Fitting a nanobody to a DUF2922 domain

A glycine sits in a helix of the target, a DUF2922 domain-containing protein from Petrotogaceae. With no side chain, it leaves its backbone within reach among the valines and leucines of the binding site. All structures and binding outcomes described here are computed, not measured.

Target sequence: MKRLRMKFYDPVEKKSKTISIDGVIDGLTQDDVEPVMEGLIGVLVPASSLVDEASIVETTTEEIFNLIEN

Starting nanobody sequence: QVQLVESGGGLVQAGGSLRLSCTASGYTLDATLLAWYRQAPGKERELVAAILPLIGTLYADSVKGRFTISRDNTKNTVSLQMDSLKPEDTAVYYCNAYVRNRETGDSRHFWGQGTQVTVSS

Predicted complex (target, then binder):
């Protein structure tokens, strides 16, 4: 499962805010993500916020055992 | 330019369902964010649900499992299916789109006029 983290910086409040989305597709680029982040400014994060960074976090699970299969 | 028209609001009893629709004119512009917001009297406007194309969907914690946002690109329509409604869901619901003009690269937010949803107990 891949999670997209979108980080914004508000120079007025001098604080950062991160919005995360699970289950994103492979191959997201800056051109895919940056316009979406711009659209969140003033709506989900303060209007003074700036786009800072985005990253993909991938979590993997290794099944050690599964005694009762479904 | 781009205009958003909401419909589907009304009065419903608690536990009931409503489906809101938002139709955009000027759909030759690509939207990079489609959302529903709501505002109850005396409260700040809050996100209800959003579609981030190619990326995913977001829901407010208070509506997860009860509301579903969807998009029909062929009809240029964004919908919000609201099930298991509660009196706390009473608000004016607004459709929002962040639209990028591919030819110029300019983007701007567009808002509908809002539709009232009232949930009685």
């Amino acid at each position: 499962m891949k999670r997209l983290r979108m980080k914004f910086y508000d120079p007025v409040e001098k604080k950062s805010k991160t919005i995360s989305i699970d289950g994103v597709i492979d191959g997201l680029t800056q051109d895919d993500v940056e316009p979406v982040m711009e659209g969140l400014i003033g709506v989900l994060v303060p209007a003074s916020s700036l786009v800072d960074e985005a990253s993909i976090v991938e979590t993997t699970t290794e099944e050690i055992f599964n005694l009762i299969e479904n | 330019q781009v205009q958003l028209v909401e419909s589907g609001g009304g009065l419903v009893q608690a536990g009931g369902s409503l489906r809101l629709s938002c139709t955009a004119s000027g759909y030759t512009l690509d939207a990079t964010l489609l959302a529903w917001y709501r505002q109850a009297p005396g409260k700040e406007r809050e996100l209800v649900a959003a579609i981030l194309p190619l990326i995913g969907t977001l829901y407010a914690d208070s509506v997860k499992g009860r509301f579903t946002i969807s998009r029909d690109n062929t009809k240029n329509t964004v919908s919000l299916q609201m099930d298991s409604l509660k009196p706390e869901d009473t608000a004016v619901y607004y459709c929002n789109a962040y639209v990028r003009n591919r030819e110029t690269g300019d983007s701007r937010h567009f808002w509908g006029q809002g539709t009232q949803v009232t949930v009685s107990s």

Numbering is sequential along each chain, not by an antibody scheme. The glycine is target G39, whose backbone forms a hydrogen bond with binder H109 in CDR3. Each variant makes one change to the parent, the best binder so far.

The first variant is L29->G, at a CDR1 leucine with no lasting hold on the target. Predicted affinity is about the same. The glycine makes no stable contact either, although binder T32 gains a hydrogen bond to the backbone of target P35 and binder L58 reaches target I19.

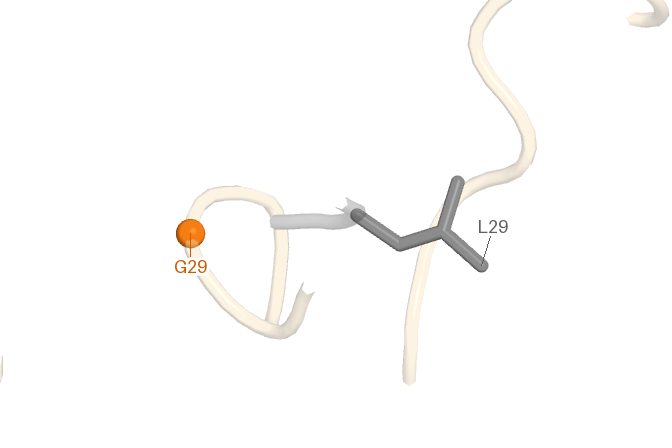
L29->G, with the old side chain gray and the new residue orange; target residues, blue in other close-ups, are too distant to appear. Dashes in these pictures mark polar contacts in a single prediction; the text counts only contacts that most of the models share.

In CDR2, L52->F replaces a leucine that rests against target I21 and V36. The change leaves predicted affinity level. Phenylalanine keeps both partners and adds target L40, but binder T32, L33 and I55 lose contact with target P35, L40 and L4, respectively. Gain and losses may cancel.

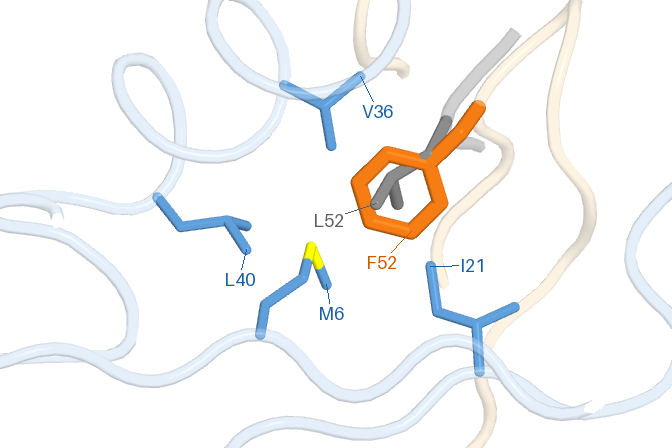
L52->F with target M6, I21, V36 and L40.

Y98->K changes the CDR3 tyrosine that lies against target E38 and G39. Predicted affinity is lower, and the binder can no longer be placed reliably. A flat ring probably covers the glycine better than a flexible lysine does, despite the opposite charge on nearby E38.

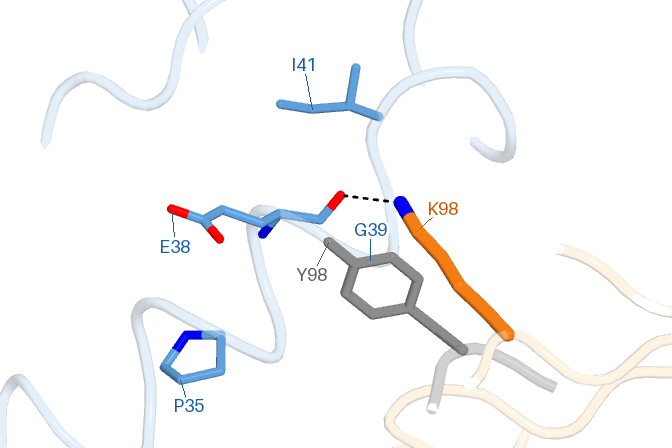
Y98->K with target P35, E38, G39 and I41.

Also in CDR3, R100->K replaces an arginine that only grazes target P35. The variant matches the parent in predicted affinity. Lysine forms a salt bridge with target E38, and binder L58 meets target I19. The bridge may add little because pairing charges costs them some of their contact with water.

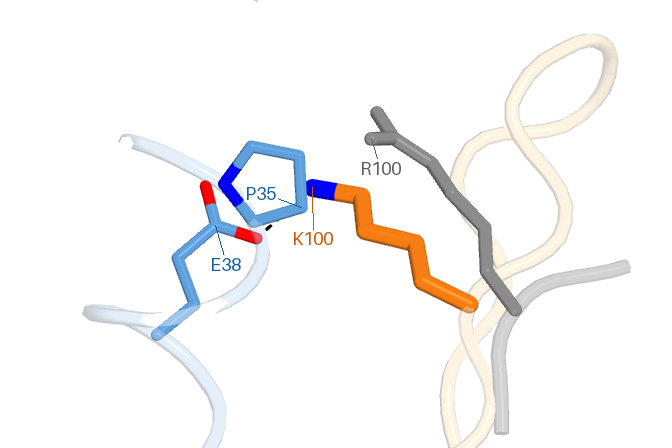
R100->K with target P35 and E38.

L52->M puts an unbranched side chain where leucine meets target I21 and V36. Predicted affinity holds steady. Methionine touches the same residues, apparently serving as an equivalent hydrophobic filler.

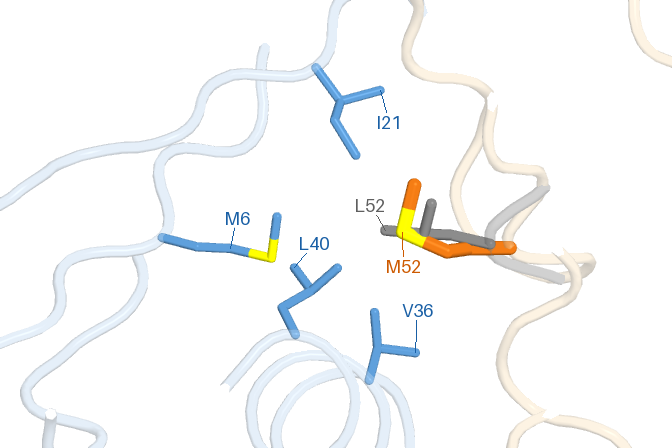
L52->M with target M6, I21, V36 and L40.

I55->P alters the CDR2 isoleucine nestled among target L4, I21, L28, V33 and V36. The result is lower predicted affinity, with no dependable model of the complex. Proline probably fills this hydrophobic hollow less well, and its ring may also distort the loop.

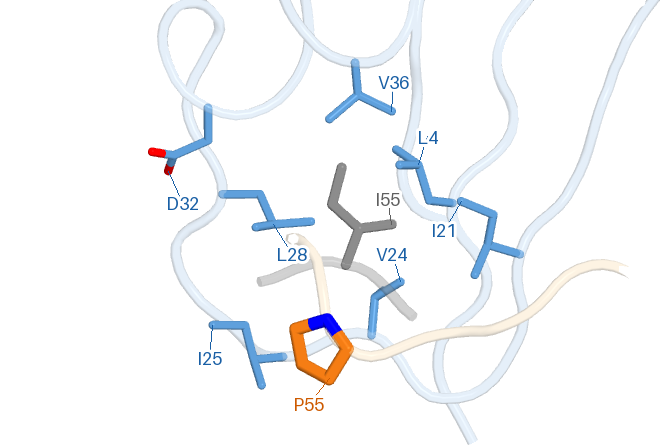
I55->P with target L4, I21, V24, I25, L28, D32 and V36.

Further along CDR2, L58->M replaces a leucine lying on target I21. There is no clear shift in predicted affinity. Methionine preserves that contact with the target's strand, while binder L33 loses contact with target L40 at no evident cost.

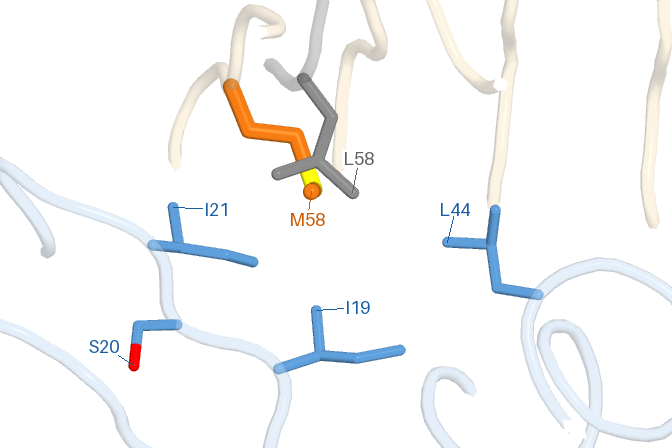
L58->M with target I19, S20, I21 and L44.

L33->E introduces a charge in CDR1, where leucine leans on target L40. Predicted affinity stays near the parent's. Glutamate only brushes target G39, L40 and V43, which suggests that the leucine's contact is worth little.

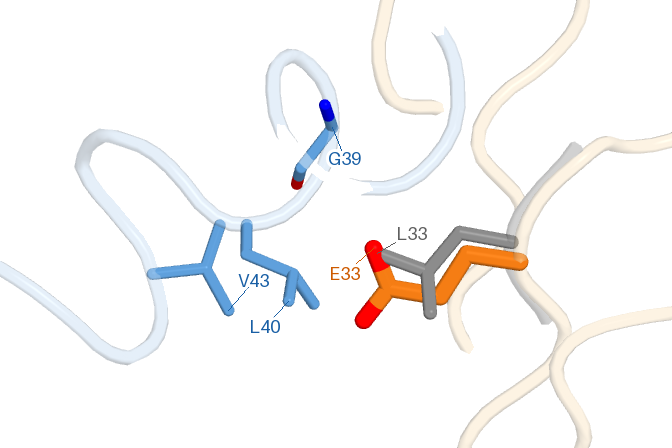
L33->E with target G39, L40 and V43.

L33->I exchanges the same leucine, in contact with target L40, for its isomer. Predicted affinity is higher, and this variant becomes the parent. Isoleucine touches target V36 and G39 as well as L40. Elsewhere, binder L58 gains target I19 and binder H109 stops packing against G39. Branching closer to the backbone probably fits this helix face better than either leucine or glutamate does.

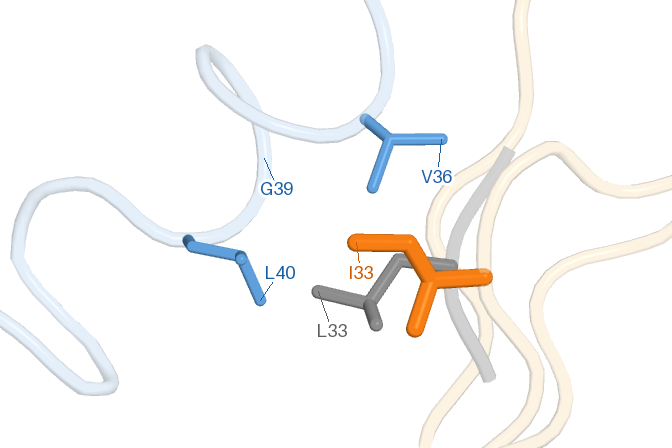
L33->I with target V36, G39 and L40.

G56->I adds a branched side chain at a CDR2 glycine that just skims target I21. Predicted affinity is much lower, and no trustworthy bound arrangement emerges. There may be no room for the side chain, or the loop may need a backbone turn that glycine makes easily.

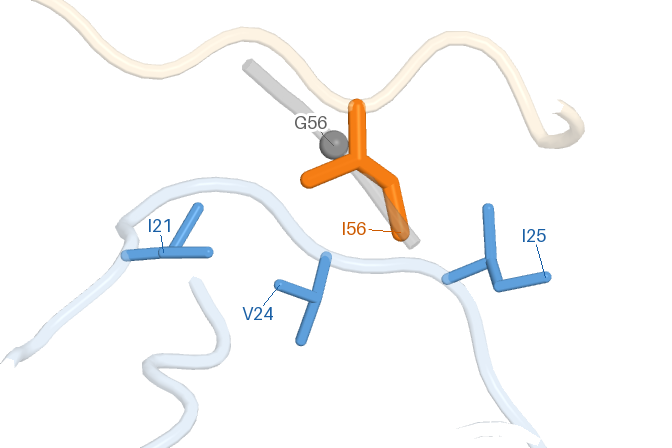
G56->I laid onto the parent's pose, with target I21, V24 and I25.

R100->Q removes the charge from an arginine that has no stable target contact in this parent. Predicted affinity is essentially unchanged. Glutamine lightly touches target P35, and binder framework residue W111 meets target V43. Position 100 seems too peripheral to matter much.

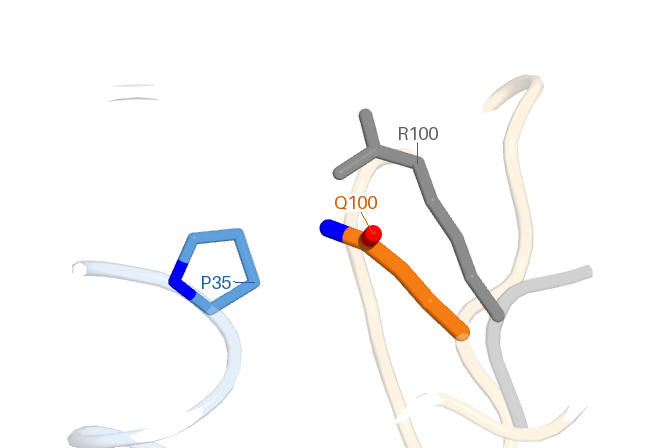
R100->Q with target P35.

L52->W places tryptophan where leucine contacts target I21 and V36. This variant has far lower predicted affinity and cannot be positioned with confidence. Since leucine, methionine and phenylalanine are all accepted, the double ring probably exceeds the space available.

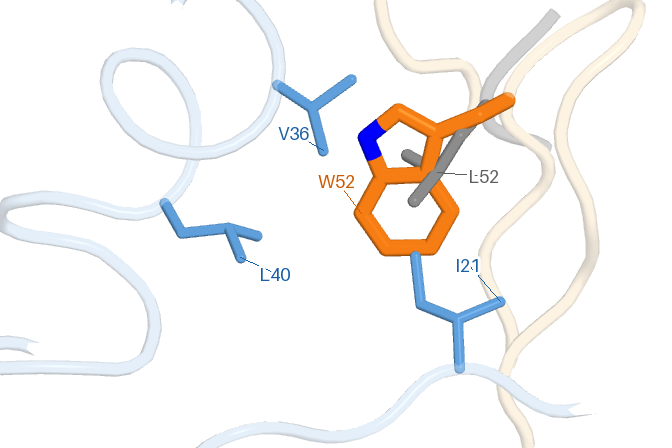
L52->W with target I21, V36 and L40.

P53->R replaces a CDR2 proline that makes no consistent contact with the target. Predicted affinity is much higher, and the variant, which retains I33, becomes the parent. Arginine itself only grazes target D32 and V36, while binder L54 now rests on D32 and binder W111 on target V43. Removing proline may let the loop settle, and a positive charge may suit the acidic D32, but these modest contacts do not fully explain so large a gain.

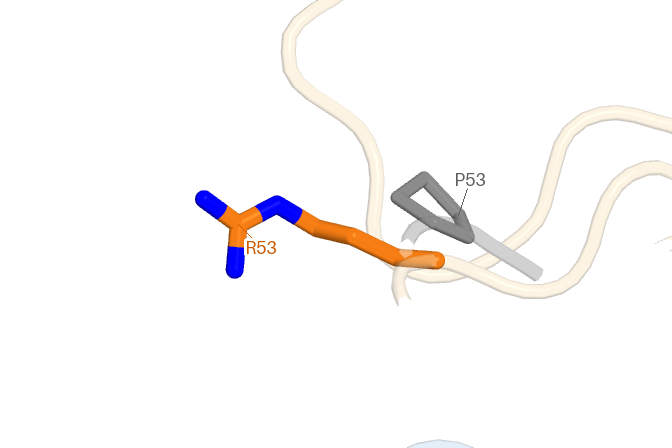
P53->R, with no target residue near enough to be drawn.

R100->Q is tried again in the new parent, where the arginine still lacks a regular partner. Predicted affinity remains about the same. Glutamine now sits against target P35, a contact that apparently adds little.

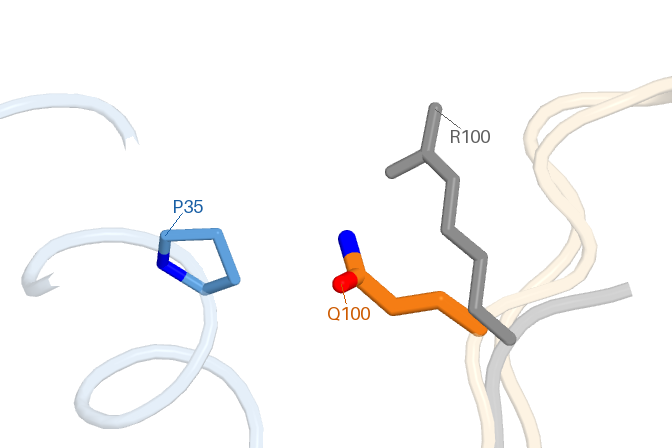
R100->Q in the parent carrying R53, with target P35.

S107->G trims a CDR3 serine that has no persistent target contact. Parent and variant are comparable in predicted affinity. Glycine does not engage the target either, and binder R100 comes to rest on target P35 without evident benefit.

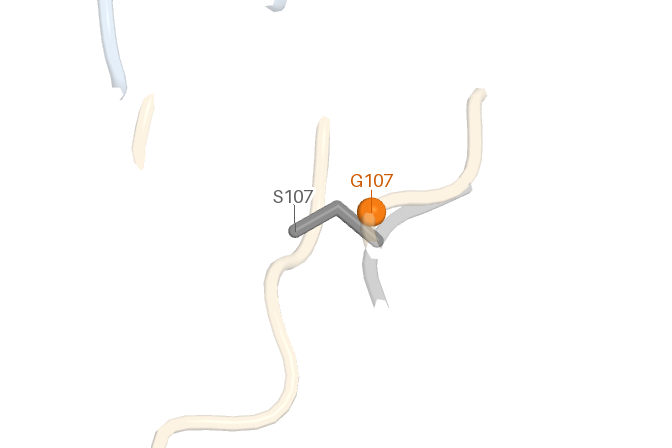
S107->G, with no target residue near enough to be drawn.

N101->D puts a negative charge on another CDR3 residue without a stable partner on the target. Predicted affinity hardly moves. Aspartate also finds no partner, so its charge probably stays in water.

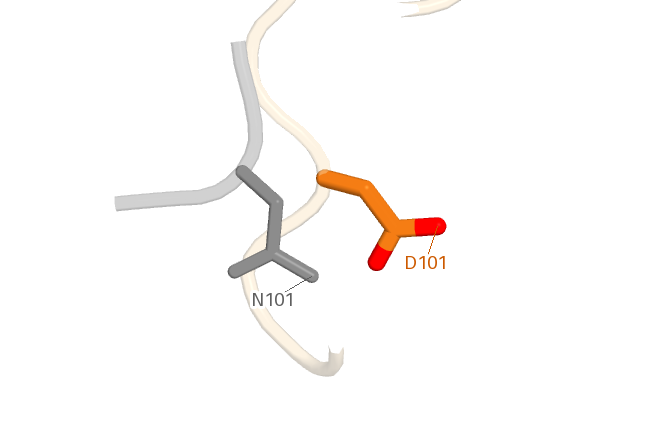
N101->D, with no target residue near enough to be drawn.

The best design overall carries L33->I and P53->R. Its predicted affinity is much higher than that of the starting nanobody, and its interface is modelled with confidence.

Final sequence: QVQLVESGGGLVQAGGSLRLSCTASGYTLDATILAWYRQAPGKERELVAAILRLIGTLYADSVKGRFTISRDNTKNTVSLQMDSLKPEDTAVYYCNAYVRNRETGDSRHFWGQGTQVTVSS

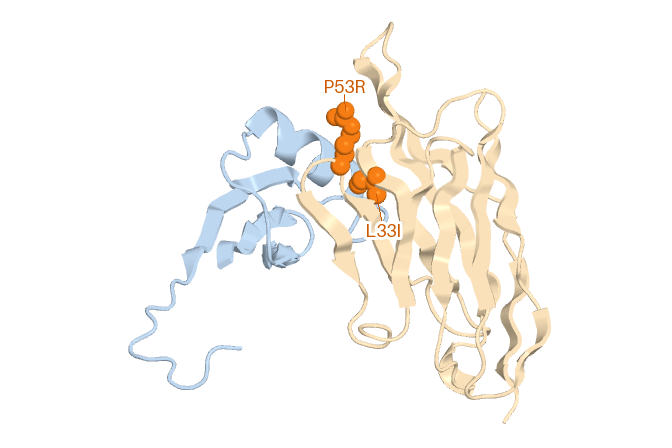
The final complex, with the target pale blue, the binder pale orange and the side chains from L33->I and P53->R as orange spheres.

The predictions favor a binder that covers the target's helix and neighboring strands with closely fitting hydrophobic side chains. In CDR2, I55 sits among target L4, I21, L28, V33 and V36, L52 spans target I21 and V36, and L58 covers target I19 and I21. Position 52 accepts leucine, methionine or phenylalanine, and position 58 leucine or methionine. Arginine is favored over proline at binder position 53, with the adjacent L54 against target D32.

Along the helix, the predictions favor isoleucine at binder position 33 and tyrosine at 98, both touching target G39, whose backbone forms the hydrogen bond with binder H109. Binder T32 lies on target P35 and V36, binder Y37, H109 and W111 on target V43, and binder L47 on target L44, although no variant tests these supporting positions.

The changes to avoid, by these predictions, are tryptophan at binder position 52, proline at 55, a bulky residue such as isoleucine in place of G56, and lysine at 98. The changes tried at binder positions 29, 100, 101 and 107 make little difference to predicted affinity, even when one adds a salt bridge.